# Side-chain chemistry of an antibody interface with SsrA-binding protein

The site on SsrA-binding protein poses a problem of mixed chemistry: basic, acidic and amide side chains lie close to exposed aromatic and aliphatic ones. A binder must cover the nonpolar surface without stranding the charges around it. The binder here is an antibody Fv. All structures and outcomes below are predictions from a model, and none has been checked by experiment.

Target sequence: MRIADNKKAIFNYHIEERFEAGMVLEGWEVKSVREGKVQLTDGYVVIRGGELFIIGCQINPLGTASTHVRPDSVRTKKLLMHKDEIRRLVGKVEQKGFTLVPLNMHWKAGKVKCEIGLAKGKGEHDKRDTIKDREGKREVERAMKSRSR

Starting design: VH: EVQLQESGPSLVKPSQTLSLTCSVTGDSITDDSWSWIRKFPGNKLEYMGYINFDGDTYYHPSLKSRISITRDTSKNQYYLQLNSVTTEDTATYYCASKRGDVWGAGTTVTVSS VL: DIVLTQSPATLSVTPGDSVSLSCRASQSVDLNLHWYQQKSHESPRLLIKYADIRESGIPSRFSGSGSGTDFTLSINSVETEDFGMYFCQQSHQNPYTFGGGTKLEIK

The predicted pose of the binder on its target:
């Protein structure tokens, strides 16, 4: 079940490969995730000390609960992936021009997961082609509705 | 490409309310978080606050009693309102994405009698 | 509030020189430190995000390093278009704060 999408990732990057990781969340963060208080578009994934972290992933606390502490909605969060898979990912990221971006967050077997993309930035030409594809699809959908009348 | 453009008065009298508009093109304002930042004479920058993707706001504590950041999703605009201004509020005001990758050109606001 | 202290305040160099600009935080900001350039009569321009990630379109002569409290922006072989103000900014803890800036000027 989908929690949040990084709509900007597809617009801004060519996604070469996708990976799934667990997320280490605090209890208040899990509650916020259930309510969709998550923003991924500012996020990046980094590798530090052989481990994965997501930075810039915003999770807003719920309401004005009596515990006013820990308002750090953008704290660095650890991602969980097998060590062998991390080592393979390190090798790929060291190739020039690649970065790691979060693509989505979702529920799997009661746990919060993050899909990660090995990404390379798009040029302006590529972005224009993506926009044209979406506009063309909408035109076809409108034409089909008109014919059904 | 995303573009931001500030609009509003260049001169405001002390004790009045400063109101600025940021018009956003190339992005939906509900898909991102958006900030107001100002630069004082002397090159000092202050992060005034931001409005999140879900509409929640954060304000600098020193401004909290007089600042409001709101948005109008139908116009794809977000706004700064700063009440009870003084000459110390004279600055260049910028709208920007919270990520900091896109900025408006800035608008200089002078607070003077 | 987290205070960011930039040094030096002014750095006078000749085009072609390589330079390093320092930003020190009053407490750890982890990797949540960003670098901006602002030239006269222009808006700030994001150079480096999260300590060492170069923003798209930024020349490779710019690089960032550091974590925690000590951060460095490096410019390898300064070009004439690089002169201006440089600011660090933290997004670790509200309120977000800027450093006082370093002016990079021609000698």
């Amino acid at each position: 079940m989908r929690i949040a999408d990084n709509k900007k990732a597809i617009f801004n990057y060519h996604i070469e490969e996708r990976f799934e990781a667990g997320m280490v969340l605090e209890g208040w963060e899990v509650k916020s995730v259930r309510e969709g208080k998550v923003q991924l578009t500012d996020g990046y994934v980094v590798i530090r000390g052989g481990e994965l972290f997501i930075i810039g992933c915003q999770i807003n606390p719920l309401g004005t609960a009596s515990t006013h502490v820990r308002p750090d909605s953008v704290r660095t969060k650890k991602l969980l992936m097998h060590k062998d898979e991390i080592r393979r990912l390190v090798g790929k990221v060291e190739q020039k021009g690649f970065t790691l971006v979060p693509l989505n967050m979702h529920w799997k077997a009661g746990k919060v997961k993050c899909e990660i993309g090995l990404a390379k930035g798009k040029g302006e030409h590529d972005k224009r082609d993506t926009i044209k594809d979406r506009e063309g699809k909408r035109e076809v959908e409108r034409a089909m509705k008109s014919r059904s009348r | 490409e995303v573009q931001l453009q500030e609009s509003g008065p260049s001169l405001v009298k002390p004790s009045q309310t400063l109101s600025l508009t940021c018009s956003v093109t190339g992005d939906s304002i509900t898909d991102d978080s958006w900030s107001w930042i100002r630069k004082f004479p002397g090159n000092k920058l202050e992060y005034m606050g931001y409005i999140n993707f879900d509409g929640d706001t954060y304000y600098h504590p020193s401004l909290k009693s007089r600042i409001s950041i709101t948005r109008d999703t139908s116009k794809n605009q977000y706004y700064l309102q700063l009440n009870s201004v003084t000459t110390e509020d004279t600055a260049t005001y910028y709208c920007a994405s919270k990520r900091g990758d896109v900025w408006g050109a800035g608008t200089t606001v002078t607070v003077s009698s | 509030d987290i205070v960011l202290t930039q040094s030096p305040a002014t750095l006078s160099v000749t085009p072609g020189d390589s330079v390093s600009l320092s930003c020190r935080a009053s407490q750890s900001v982890d990797l949540n430190l960003h670098w901006y350039q602002q030239k006269s009569h222009e808006s700030p321009r994001l150079l480096i995000k999260y300590a060492d990630i170069r923003e798209s379109g930024i020349p490779s002569r710019f690089s960032g390093s550091g974590s925690g409290t000590d951060f460095t922006l490096s410019i390898n072989s300064v070009e004439t278009e690089d002169f201006g103000m440089y600011f660090c900014q933290q997004s670790h803890q509200n309120p977000y704060t800027f450093g006082g800036g370093t002016k990079l000027e021609i000698k």

H: and L: mark the binder's heavy and light chains, and residues without a prefix belong to the target. Numbering is sequential along each chain, not by an antibody scheme. Each mutant is made from the running best and compared with it.

## Light-chain loops near Thr76 and Tyr44

L:p.Asp30Gln replaces a CDR-L1 aspartate that hydrogen-bonds to Thr76. The substitution appears to compromise predicted binding and is dropped. The mutant has no reliable pose, so its contacts are unknown. A longer, neutral amide may be a poor stand-in for the short carboxylate.

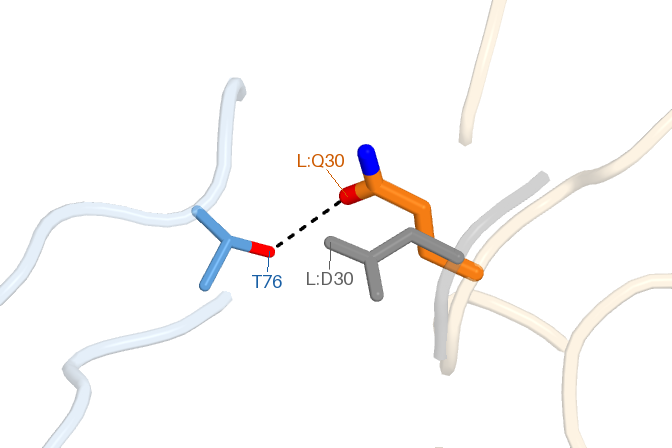
L:p.Asp30Gln is shown beside Thr76, with the old side chain in gray, the new one in orange and the target in blue. Throughout, dashed lines are the polar contacts of just the one model drawn; only those that persist from model to model count as bonds in the text.

L:p.Tyr50Ser changes a CDR-L2 residue whose ring lies against Tyr44, Ile55 and Gly56. It strongly disfavors modelled binding, and no dependable pose emerges. Serine keeps a hydroxyl but probably cannot cover the surface that the ring buries.

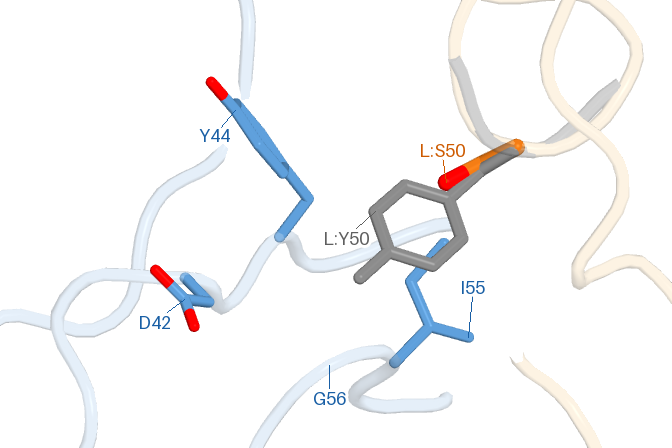
L:p.Tyr50Ser, laid onto the earlier pose, is shown with Asp42, Tyr44, Ile55 and Gly56.

L:p.Ile53Val shortens another CDR-L2 side chain resting on Tyr44. This leaves the Fv a much weaker predicted binder, again with an uncertain pose. Only one carbon is removed, which suggests that the fit against Tyr44 is exacting.

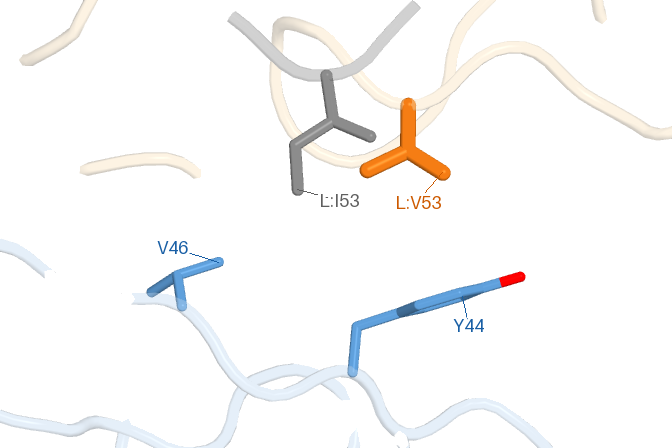
L:p.Ile53Val is shown with Tyr44 and Val46.

## CDR-H2, CDR-H1 and CDR-L2

H:p.Tyr58Ala removes a CDR-H2 ring that has no lasting contact with the target. Computed binding is about as strong as in the running best, which remains the starting design. The pose shifts, but alanine also stays clear of the target, so the ring seems dispensable.

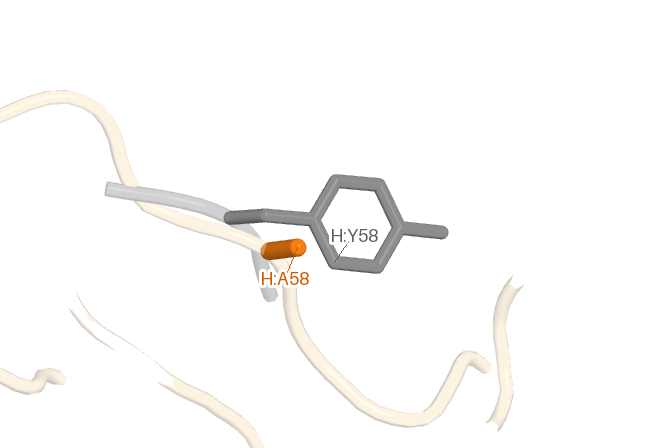
H:p.Tyr58Ala is shown, with no target residue close enough to draw.

H:p.Asp31Leu + L:p.Ile53Phe alters both chains. H:Asp31, in CDR-H1, forms a salt bridge with Lys7 and a backbone hydrogen bond with Gln39, while L:Ile53 contacts Tyr44. The pair appears to cut predicted binding sharply and is discarded. No trustworthy pose results. A bulky ring might disturb the fit at Tyr44, but the two effects cannot be separated.

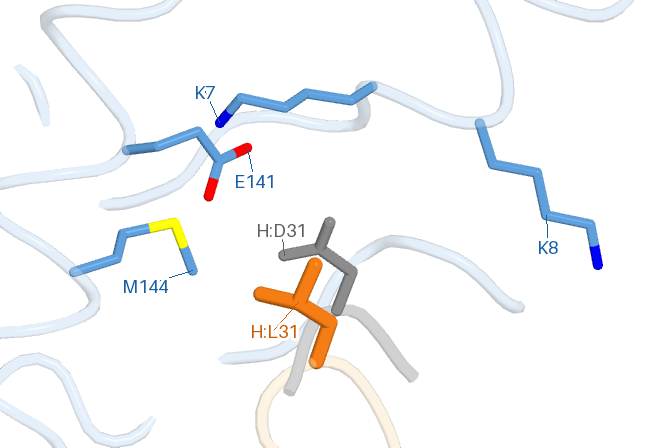
H:p.Asp31Leu is shown with Lys7, Lys8, Glu141 and Met144.

L:p.Glu55Met replaces a CDR-L2 glutamate that makes no steady target contact. It strongly favors modelled binding, and the mutant becomes the running best. The methionine only grazes Tyr44, but the pose shifts and the partners of Asp42 change. The framework residue L:Lys49 trades its hydrogen bond with Tyr44 for a salt bridge with Asp42. H:Arg99 gives up its own bridge to Asp42 and settles against Lys8 and Thr41, while H:Asp32 is no longer close to the like charge of Asp42. Removing the glutamate may free L:Lys49 to pair with the target and ease repulsion around Asp42.

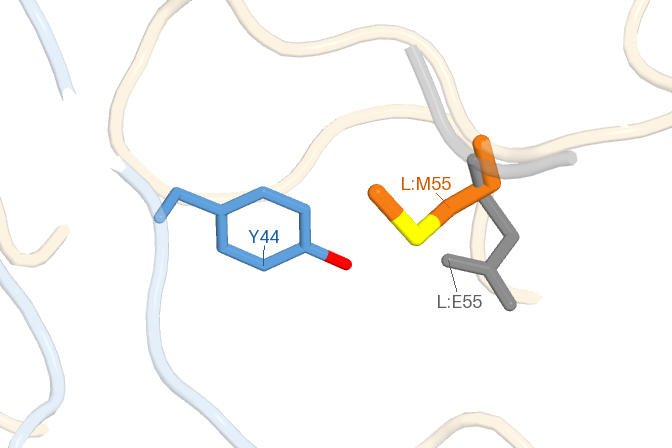
L:p.Glu55Met is shown with Tyr44, with the old binder laid onto the new pose.

## Around Lys8, Gln39 and Thr41

H:p.Asp31Thr + H:p.Ser33Phe changes two CDR-H1 residues. In the running best, H:Asp31 has a backbone hydrogen bond with Gln39, which H:Ser33 only brushes. The pair leaves the Fv a far weaker predicted binder and is not kept. The threonine makes slight contact with Lys8, Gln39 and Thr41, and the phenylalanine presses on Gln39 and Gln58. The pose moves, and H:Asp54 loses its hydrogen bond to Asn60. The ring may crowd this polar surface, although neither substitution is tested alone.

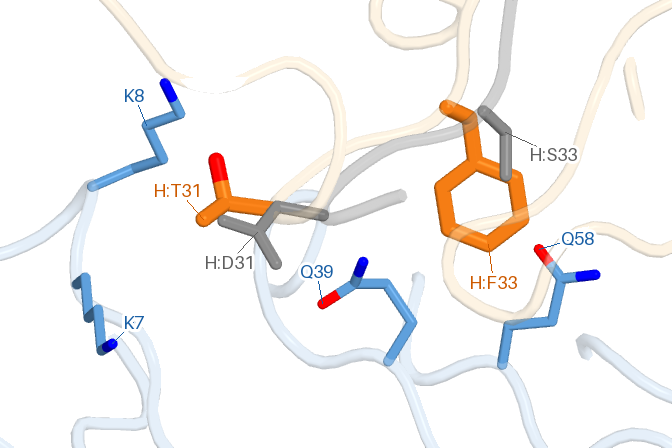
H:p.Asp31Thr + H:p.Ser33Phe is shown with Lys7, Lys8, Gln39 and Gln58.

H:p.Asp32Asn neutralizes a CDR-H1 residue in light contact with Lys8, Gln39 and Thr41. Computed binding is weaker than in the running best, so the aspartate stays. Asparagine still skims Gln39 and Thr41 but no longer reaches Lys8. In the shifted pose, H:Arg99 gains a hydrogen bond to Thr41 and H:Asp27 loses its salt bridge with Lys8. A negative charge at position 32 plausibly helps hold the loop near that lysine.

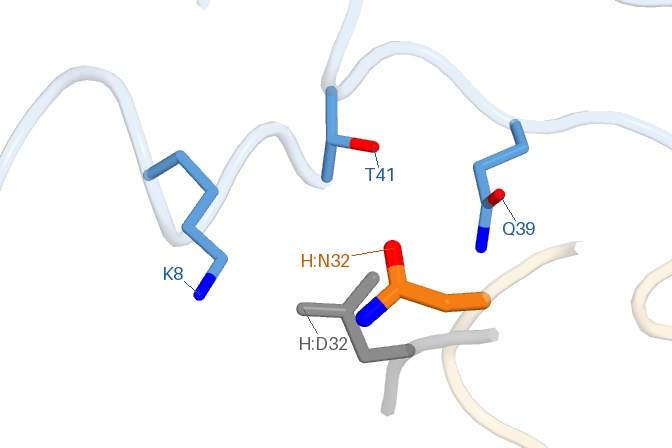
H:p.Asp32Asn is shown with Lys8, Gln39 and Thr41.

H:p.Asp32Glu + L:p.Asn32Phe lengthens the same lightly engaged aspartate and replaces a CDR-L1 asparagine that has no stable target contact. The pair appears to boost predicted binding, and both substitutions are carried forward. H:Glu32 hydrogen-bonds to Thr41, and L:Phe32 lies against Ile55 and Val74. L:Leu31 also gains contact with Ile55, and L:Tyr50 forms a hydrogen bond to the backbone of Asp42. Glutamate offers the same charge with more reach, while phenylalanine suits two aliphatic partners. Either or both could account for the gain.

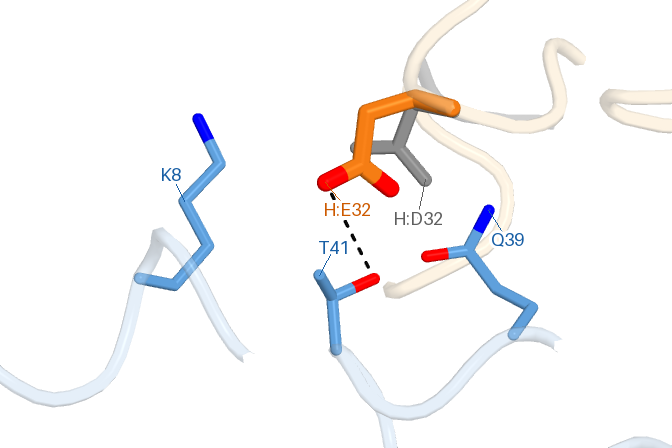
H:p.Asp32Glu is shown with Lys8, Gln39 and Thr41.

## CDR-H2 and the Gln58 edge

H:p.Asn52Leu removes a CDR-H2 amide that hydrogen-bonds to Gln58. Its influence on modelled binding is roughly neutral, and it is not adopted. Leucine makes only glancing contact with Gln58 and Asn60. The lost bond may be worth little, since exposed polar groups can bond to water instead.

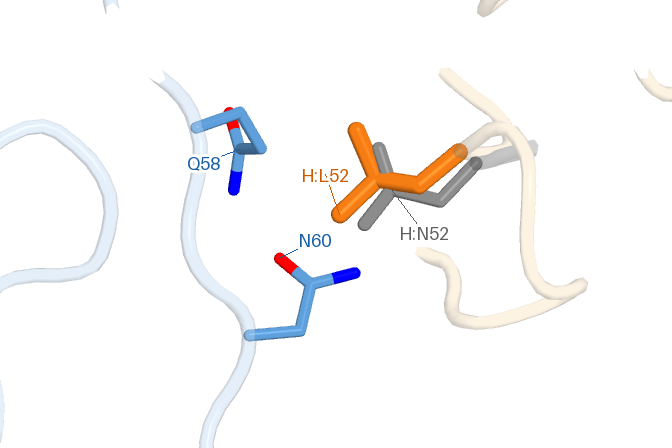
H:p.Asn52Leu is shown with Gln58 and Asn60.

H:p.Tyr58Val returns to the CDR-H2 tyrosine that lacks a steady partner. It leaves the Fv an about equally good predicted binder, and the tyrosine is retained. Valine, like alanine, makes no lasting contact, consistent with a position outside the interface.

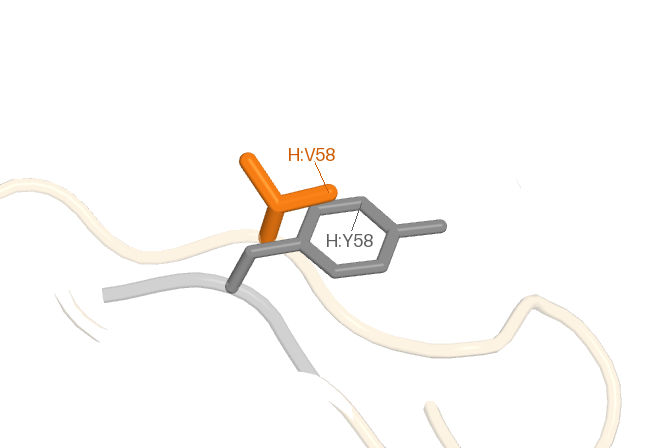
H:p.Tyr58Val is shown, with no target residue within drawing range.

## The light-chain rim at Arg48 and Asn12

L:p.Leu31Trp + L:p.Ser56Tyr introduces two aromatic side chains. L:Leu31, in CDR-L1, rests on Arg48 and Ile55, while L:Ser56, in CDR-L2, hydrogen-bonds to the backbone of Asn12 and Lys122. Computed binding is about as strong as in the running best, which is unchanged. Tryptophan keeps the leucine's partners, and tyrosine exchanges the serine's bonds for packing against Asn12 and Tyr13. L:Tyr50 gains contact with Gly56, and L:Asp52 bridges to Arg48. The added contacts may simply offset the lost hydrogen bonds.

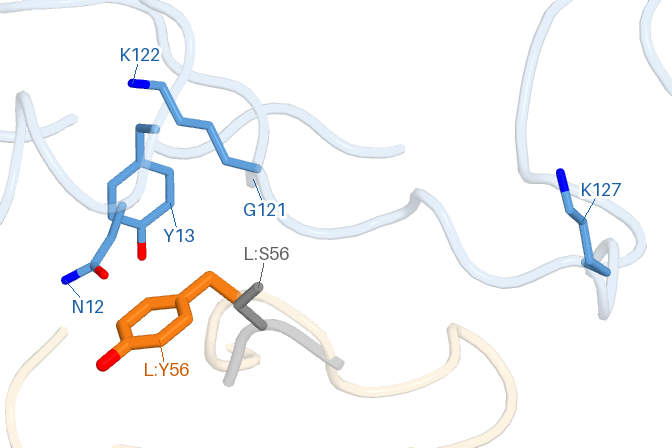
L:p.Ser56Tyr is shown with Asn12, Tyr13, Gly121, Lys122 and Lys127.

L:p.Ser56Trp replaces that serine alone, again removing the hydroxyl that bonds to Asn12 and Lys122. The substitution appears to be neutral in the model and is set aside. The indole lies against those same residues. As with tyrosine, packing and hydrogen bonding seem to be of similar value here.

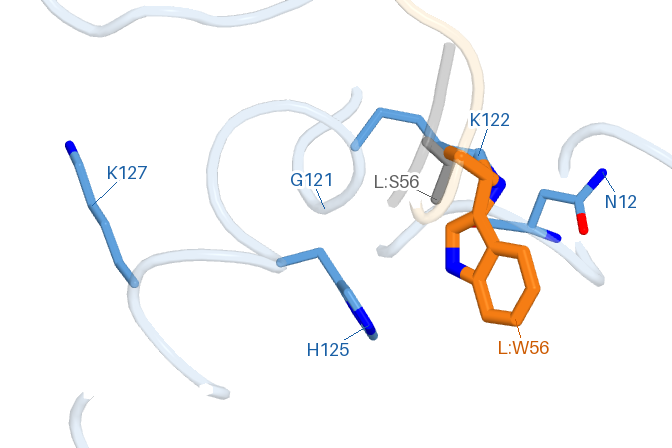
L:p.Ser56Trp is shown with Asn12, Gly121, Lys122, His125 and Lys127.

## CDR-L3 and the heavy-chain periphery

L:p.Pro95Lys changes a CDR-L3 proline that has no consistent contact with the target. It favors predicted binding, and the mutant becomes the running best. The lysine has no steady partner either, but the pose shifts and its neighbors engage. L:Gln93 packs against Asp72, and L:Asn94 hydrogen-bonds to Gln58 and Ser73. The effect is probably indirect: removing proline's backbone constraint may let the loop settle onto the target.

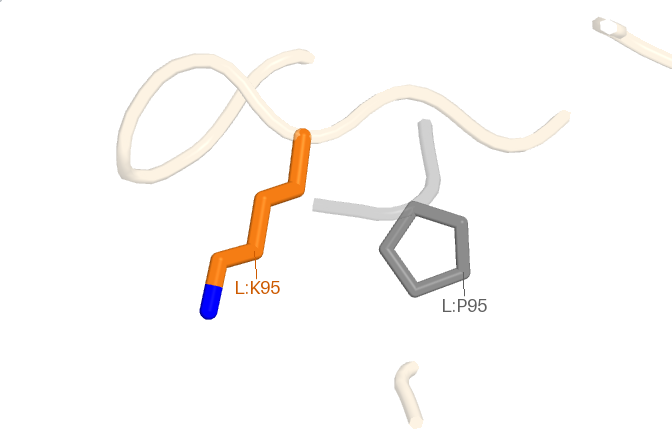
L:p.Pro95Lys is shown with the old binder laid onto the new pose and no target residue near enough to draw.

H:p.Asp31Phe replaces the CDR-H1 aspartate, which in the running best has both the Lys7 salt bridge and the Gln39 backbone bond. It leaves the Fv an about equally good modelled binder and is not taken up. The backbone bond survives, but the bridge disappears, as does that between H:Asp27 and Lys8. The charge at position 31 therefore seems dispensable in this setting. That casts suspicion on the partner substitutions in the earlier H:Asp31 double mutants, without proving them responsible.

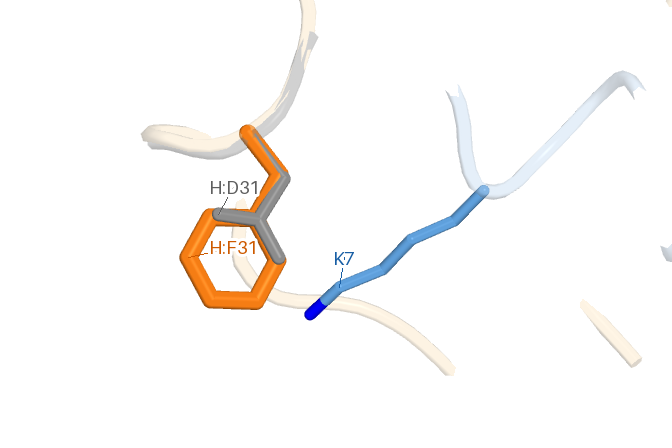
H:p.Asp31Phe is shown with Lys7.

H:p.Val102Leu enlarges a CDR-H3 residue with no sustained target contact. Predicted binding is about as strong as in the running best, so valine stays. The pose shifts, yet leucine also finds no steady partner, which likely explains the indifference.

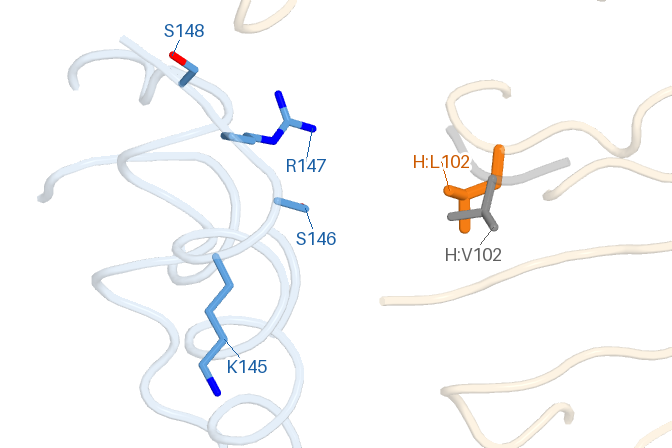
H:p.Val102Leu is shown with Lys145, Ser146, Arg147 and Ser148.

## The assembled interface

The best design overall carries H:p.Asp32Glu + L:p.Asn32Phe + L:p.Glu55Met + L:p.Pro95Lys. It is predicted to bind far better than the starting design, and its interface is modelled with confidence.

Final design: VH: EVQLQESGPSLVKPSQTLSLTCSVTGDSITDESWSWIRKFPGNKLEYMGYINFDGDTYYHPSLKSRISITRDTSKNQYYLQLNSVTTEDTATYYCASKRGDVWGAGTTVTVSS VL: DIVLTQSPATLSVTPGDSVSLSCRASQSVDLFLHWYQQKSHESPRLLIKYADIRMSGIPSRFSGSGSGTDFTLSINSVETEDFGMYFCQQSHQNKYTFGGGTKLEIK

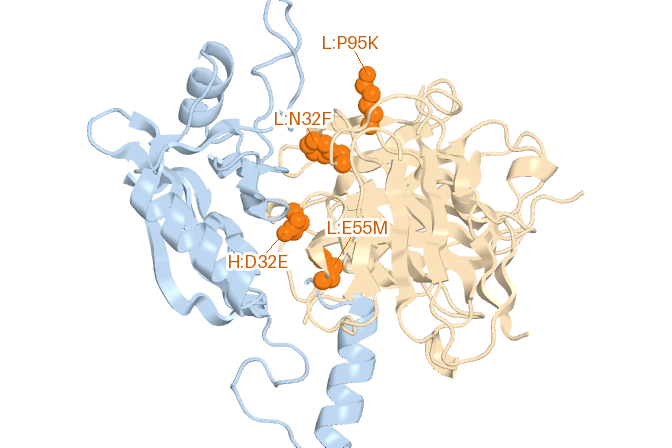
The whole final complex is shown with the target in pale blue, the binder in pale orange and the side chains that differ from the start as orange spheres.

## What the target asks of a binder

The predictions favor close nonpolar coverage of Tyr44, Ile55 and Val74. L:Tyr50 and L:Ile53 are particularly sensitive, calling for an aromatic ring and a full-length branched side chain, respectively. L:Leu31 and L:Phe32 extend that coverage. Around Asp42, the model prefers an uncharged residue at L:55, with L:Lys49 supplying the countercharge.

The target's basic residues are met by acids: H:Asp27 and H:Asp31 at Lys7 and Lys8, H:Asp54 at Lys37, and L:Asp30 at Arg48. The predictions favor keeping acids at L:30 and H:32, whereas H:31 tolerates phenylalanine. H:Phe53, H:Lys98 and H:Arg99 add contacts but are never varied. CDR-L3 fares better with lysine than proline at position 95, apparently because L:Gln93 and L:Asn94 can then reach the target.

The changes to avoid, on these predictions, are smaller side chains against Tyr44, neutral amides at L:30 or H:32, and possibly bulk at H:33. The substitutions tried at H:52, H:58, H:102 and L:56 offer little predicted gain.